User: The target is a GmrSD restriction endonucleases C-terminal domain-containing protein from Streptomyces.

Target sequence: MAGSTAGRGGRRLRTLLLAACASLTVAAGCTPLQVERADGRFHTASPEATASKPPPKKSPTPTPTPSRTLASKGFPPDAKTARAQLAALQVAWGKNWETYKRAEFGETWSDAVDVPGGRNGCDTRDDVLRRDLKNLKEGDRNPCVVVSGTLVDPYTGKELPYYYRRASQIESDHIVALGAAWRAGAWAWSPQQRLNYANDLDVLLATDKETNTAKSSQTPDKWKPPRQAYWCEYARRWTGIKAKYKLTVTAPEKLALQDMLATCK

Starting nanobody, numbered sequentially along the chain: EVQLVESGGGLVQPGGSLTLSCAASGFTSDIEIMAWYRQAPGKKRELVAGIDLNGRPFYMDSVKGRFTISRDNAKNSVYLQMNSLRAEDTAVYYCAALESLAEPRLYWGQGTLVTVSS

Predicted complex (target, then binder):
């Protein structure tokens, strides 16, 4: 009965565990997950979903009253300011993609950040929904929780219902996506700076899942909102984010932004 | 008095070549990016290629390997060598220039017609 040799399992388990990058299937929340291959290379796709389920709520923390002050003052910039900001941005070819990992931007939805709405007792997803939804209902026991509301999607103009604990078509998009920010300079930031970026309400908006998937990490030269009436605001927000975080733009990105800013009144 | 003057458009057979030229004048500061756009009938104007002050080019996917952009900073001129032309390249081609200013503007030429047909 003592013939069980403990040595057989160790090597096979190591091999199987290396092939099982299943930790990449972790859920819900924000940007598309990357799937790591056995050879260590990443293939960025917009994998299944992000944010289709509400994240778990934190343990008892004092629950703030929701506030209209969640947005930064002076954001988005007006057209004149955005044009000046775009002119001042450093033009550079993006760094190589192979070093980007979503995990470099920290946990999906954190309140432990140094941006407006941070440390308010509510997580970032709820703050985005509270800002962006109409006809909002909050949780009785926890007012941080957004129970229901209606999105008028800025990218498409469509109206979409939101319900907590249902499969949701509404996701929180990073306007300048995390992969785009990484290539533009976020690779050199501290972990806290990357966490702040990922949870900055200026960087985020609510949009439908299909539109968010189609946008992916593309820059404005590759993808623009289907709703052309939003192009001015999209370009102002994109430019303002890059100015706020001192991110670089590529030359084709800069041309696309300039053309979109020309649609501003 | 900023001017962008395109030339070199015309009729060419499929598989043929053309060179477009654009001369910029009246700019009081550096031209950060010079670019070519095109607009086919019934379509939106689209970026074809561009080149920055340092001579680094960029291309839309549909023209990579066929078109080459170059720039002469001393003459404030940009060139588009178009090879292996296809019927779908038929469009009015516009020169564009992004000036390096605090409030930059994208300036446009009047366009030159390129027709690719048998």

All structures and effects on binding here are a model's predictions, not laboratory measurements.

What happens when the binder takes E32Q and L106T?

Advisor: This mutant is predicted to be harmful. E32Q removes a negative charge from CDR1, and L106T puts a smaller, polar side chain in CDR3. Neither the starting binder nor the mutant is placed reliably on the target, so contacts cannot explain the decline. The start remains the incumbent, the best design so far.

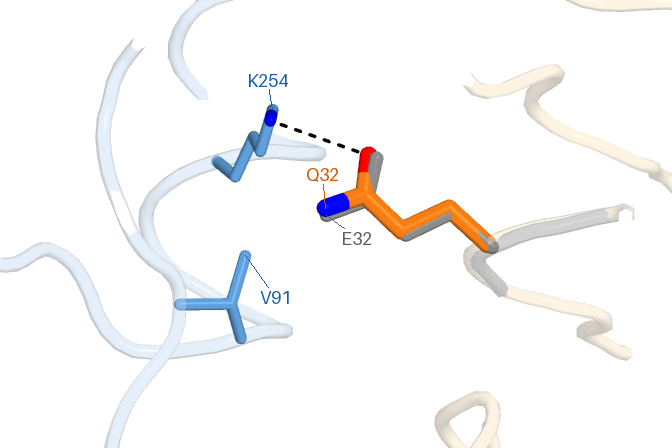
E32Q near target V91 and K254, with the old binder overlaid on the new pose, the old side chain gray, the new one orange and target residues blue. The close-ups each come from a single predicted structure, whose polar contacts are dashed; the discussion ignores those that don't recur across predictions.

User: What about P104Y with R105K?

Advisor: The pair is also predicted to be harmful and is dropped. In CDR3, a rigid proline becomes an aromatic residue, while its neighbor stays positive. The binding geometry is uncertain before and after, leaving no clear cause.

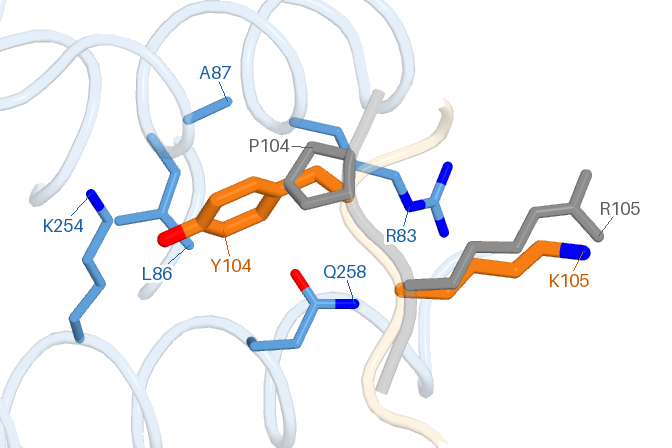
P104Y and R105K with target R83, L86, A87, K254 and Q258.

User: How do A102Y and E103S fare?

Advisor: They come out as harmful in the prediction, so the incumbent stands. CDR3 gains a bulky ring and loses an acid, but there is still no dependable interface to interpret.

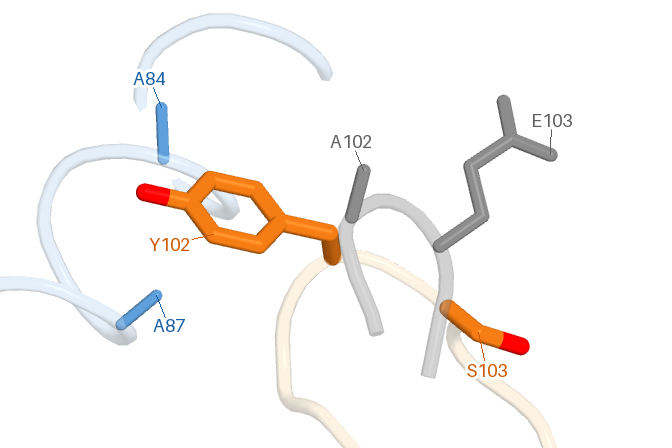
A102Y and E103S beside target A84 and A87, with the old binder overlaid on the new pose.

User: And F58Y together with A102S?

Advisor: The predicted effect is harmful, and neither change is kept. Each adds just a hydroxyl group, in CDR2 and CDR3 respectively. With the binder's placement unresolved, the reason is unclear.

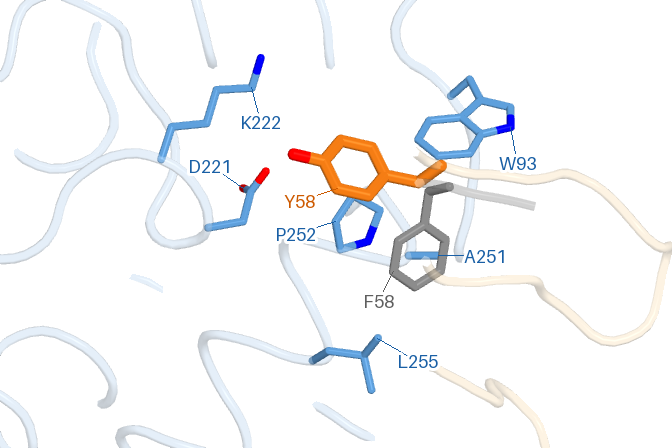
F58Y among target W93, D221, K222, A251, P252 and L255.

User: What comes of P57I and A102F?

Advisor: These changes are predicted to be harmful, leaving the start in place. Both add hydrophobic bulk, in CDR2 and CDR3, yet the binder still finds no convincing position on the target.

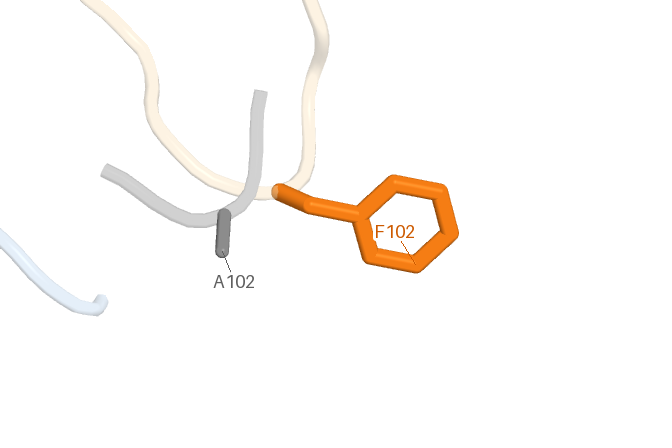
A102F with the old binder overlaid on the new pose and no target residue near enough to draw.

User: How about D52L and L101G?

Advisor: This mutant is predicted to be very helpful and becomes the incumbent, carrying both changes forward. The binder now has a defined pose, in which L52 in CDR2 rests against A251 on a target helix and G101 in CDR3 grazes target A87.

A leucine plausibly suits that nonpolar spot better than an aspartate, whose charge is costly to bury. Glycine may relieve crowding or let CDR3 bend differently. Because the changes come together, neither can take the credit alone.

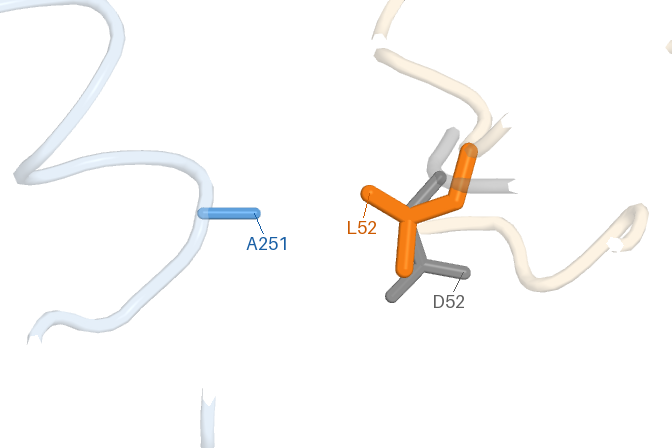
D52L beside target A251.

User: On that incumbent, what do R56W and P104Y do?

Advisor: Together they are predicted to be helpful, and both join the incumbent. Binder P104 lies against target A87 and makes a backbone hydrogen bond to Q258. Y104 keeps those contacts, adds packing against target L86 and K254, and hydrogen-bonds to K254. In CDR2, R56 has no consistent partner, and W56 only brushes target W93.

Some contacts are lost: the salt bridge from binder R45 to target D259, and the packing of binder L98 and L106 against target K254 and Q258, respectively. Tyrosine's ring and polar tip may outweigh those losses, although its effect is not separated from that of W56. P104Y also appears in the unfavorable second mutant, so its company seems to matter.

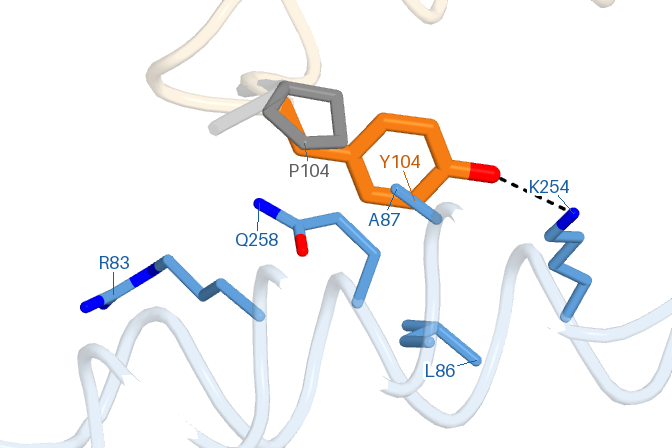
P104Y with target R83, L86, A87, K254 and Q258.

User: What is the result of L98D with Y104M?

Advisor: It is predicted to be very harmful, and the incumbent stays. Binder L98 normally sits against target L255 and Q258, so aspartate would bring a charge to a partly hydrophobic surface. Methionine at 104 gives up tyrosine's ring and hydroxyl. Either could explain why the mutant can no longer be placed reliably.

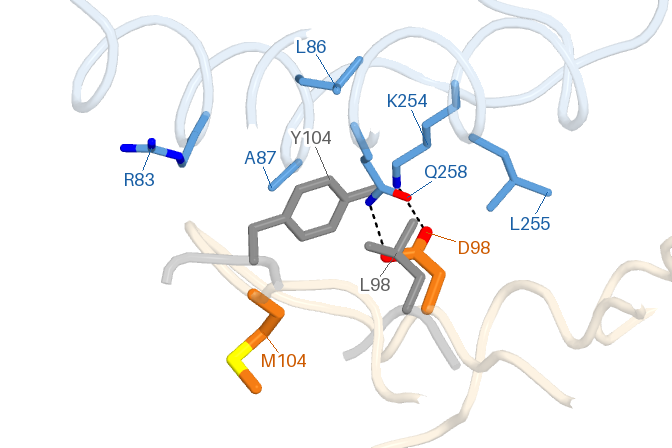
Y104M and L98D with target R83, L86, A87, K254, L255 and Q258.

User: What about A102G and Y104S?

Advisor: This pair is predicted to be harmless, about level with the incumbent, which is retained. S104 loses tyrosine's packing and its hydrogen bond to target K254, but keeps the backbone bond to Q258. Binder A102 has no stable contact, whereas G102 skims target R83, A84 and A87. Binder L98 also regains its packing against K254.

The ring at 104 therefore seems dispensable in this setting, perhaps because a more flexible loop compensates.

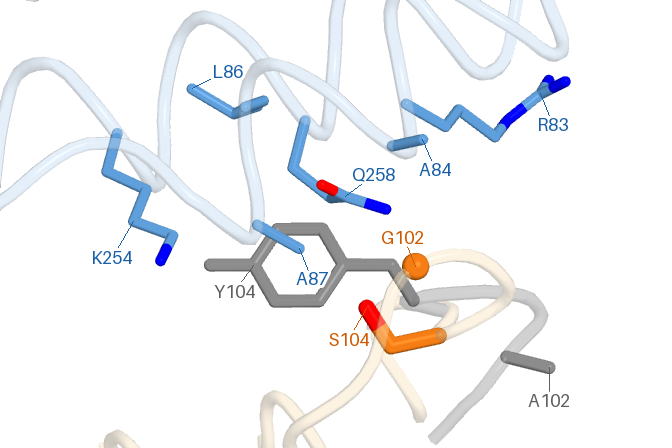
Y104S and A102G with target R83, A84, L86, A87, K254 and Q258.

User: How does the mutant with I33N and L52Y do?

Advisor: Its changes are predicted to be harmful and are set aside. In the incumbent, I33 in CDR1 lies against target A251 and L255, and L52 now meets target V91. The mutant adopts a different pose, with N33 against target W93. Y52 contacts target W93, T250, A251 and P252, and hydrogen-bonds to the backbone of A251.

The tyrosine's wider reach does not yield a better design. Losing isoleucine's hydrophobic fit against the helix may cost more than the new contacts repay.

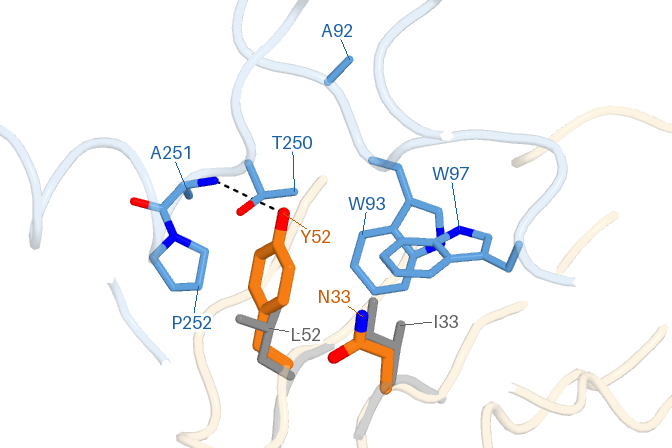
L52Y and I33N near target W93, T250, A251 and P252, with the old binder overlaid on the new pose.

User: And if L52Y is paired with Y104W?

Advisor: That combination is predicted to be strongly harmful, so the incumbent holds. Binder L52 against target V91, and Y104 against L86, A87 and K254, both give way to larger residues, and no trustworthy pose remains. Crowding is possible, but there are no new contacts to confirm it.

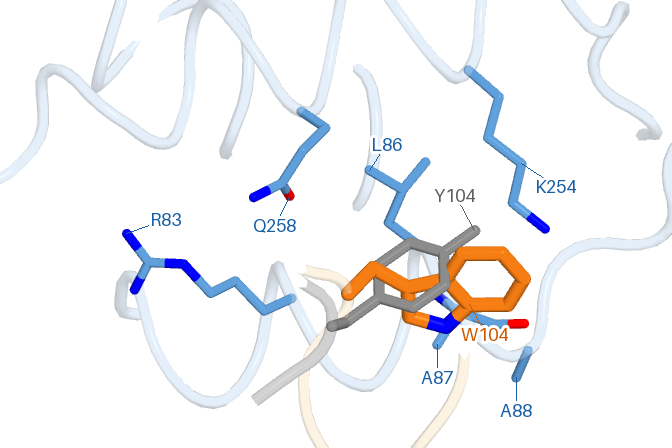
Y104W near target L86, A87, K254 and Q258, with the mutant overlaid on the incumbent's pose.

User: What do P57W and Y104W do together?

Advisor: They too are predicted to be very harmful and are not kept. Binder position 57 makes no lasting target contact with either side chain. W104 still packs against target L86, A87 and K254, and adds Q258, but the hydrogen bonds to K254 and Q258 disappear. The pose shifts, bringing binder L52 against target A251 and binder L106 against Q258.

Extra packing may be a poor substitute for the backbone bond, which proline, tyrosine and serine can all support at 104. Removing P57 could also disturb the shape of CDR2.

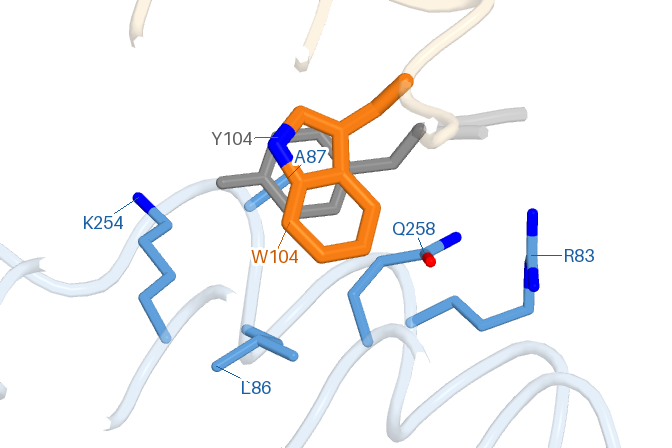
Y104W with target R83, L86, A87, K254 and Q258.

User: What happens with L52K and E103K?

Advisor: A very harmful effect is predicted, and the incumbent is unchanged. Where L52 packs against target V91, K52 only grazes V91 and A251. Binder position 103 stays in light contact with target R83, but now carries the same charge as that arginine. Poorer hydrophobic packing and charge repulsion are both plausible causes, and the returning salt bridge from binder R45 to target D259 does not rescue the mutant.

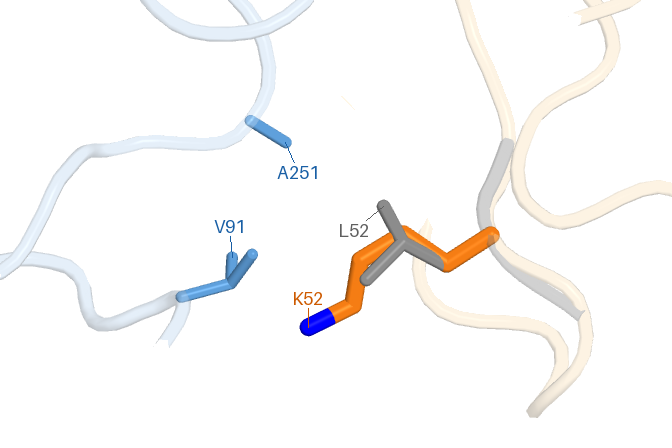
L52K beside target V91 and A251, with the old binder overlaid on the new pose.

User: How about I33P and A35M?

Advisor: These CDR1 changes are predicted to be severely harmful and are discarded. In the incumbent, I33 covers target A251 and L255, and A35 just reaches L255, whereas the mutant has no settled placement. Proline may distort the backbone, and methionine may be too large for the space alanine occupies.

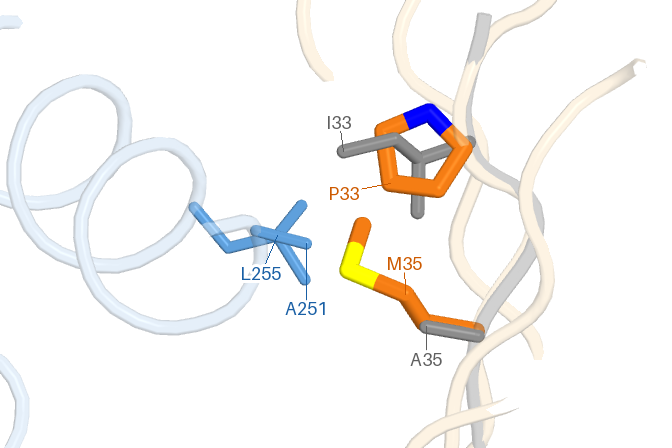
I33P and A35M near target A251 and L255, with the mutant overlaid on the incumbent's pose.

User: What is the effect of E32Q with G101L?

Advisor: The mutant is predicted to be very harmful, so the incumbent remains. Binder E32 forms a salt bridge with target K254, which neutral glutamine cannot make. G101 has no persistent target contact, but restoring leucine could restrict or crowd CDR3. The pose becomes uncertain, as it is in every design here with L101, though the two changes cannot be separated.

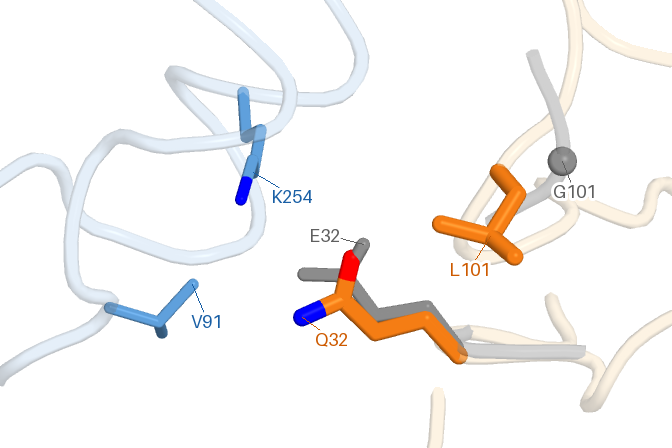
G101L and E32Q near target V91 and K254, with the mutant overlaid on the incumbent's pose.

User: Which design is best overall?

Advisor: The seventh mutant, carrying D52L, R56W, L101G and P104Y, is predicted to be far better than the start, with moderate confidence in its interface.

Its sequence is: EVQLVESGGGLVQPGGSLTLSCAASGFTSDIEIMAWYRQAPGKKRELVAGILLNGWPFYMDSVKGRFTISRDNAKNSVYLQMNSLRAEDTAVYYCAALESGAEYRLYWGQGTLVTVSS

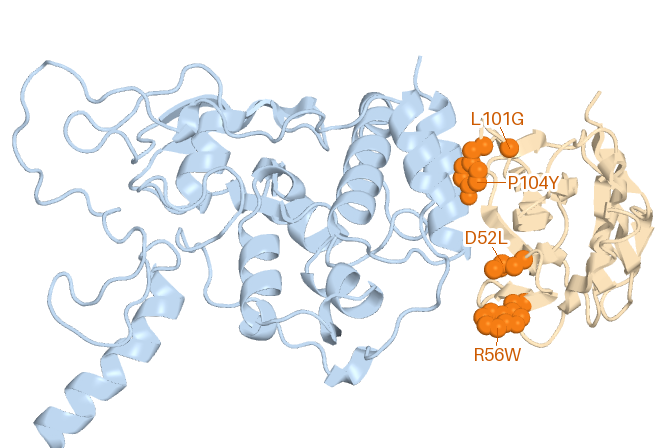
The whole final complex, with the target pale blue, the binder pale orange and side chains that differ from the start as orange spheres.

User: What does this target want from a binder?

Advisor: The predictions favor hydrophobic cover for the helical patch at target A251, P252 and L255, supplied by binder I33, F58 and L98 together with framework L47 and M60. Around it, they favor leucine at 52 against target V91, an acid at 32 facing target K254, and glycine at 101, probably for loop shape. Position 104 appears to need a residue that preserves the backbone bond to target Q258. Tyrosine does so while packing against L86, A87 and K254, and serine serves about as well alongside G102.

Since all changes come in pairs, these preferences are inferences. The predictions argue against polar residues or proline at 33, charge at 52 or 98, tyrosine at 52, leucine at 101, and tryptophan or methionine at 104.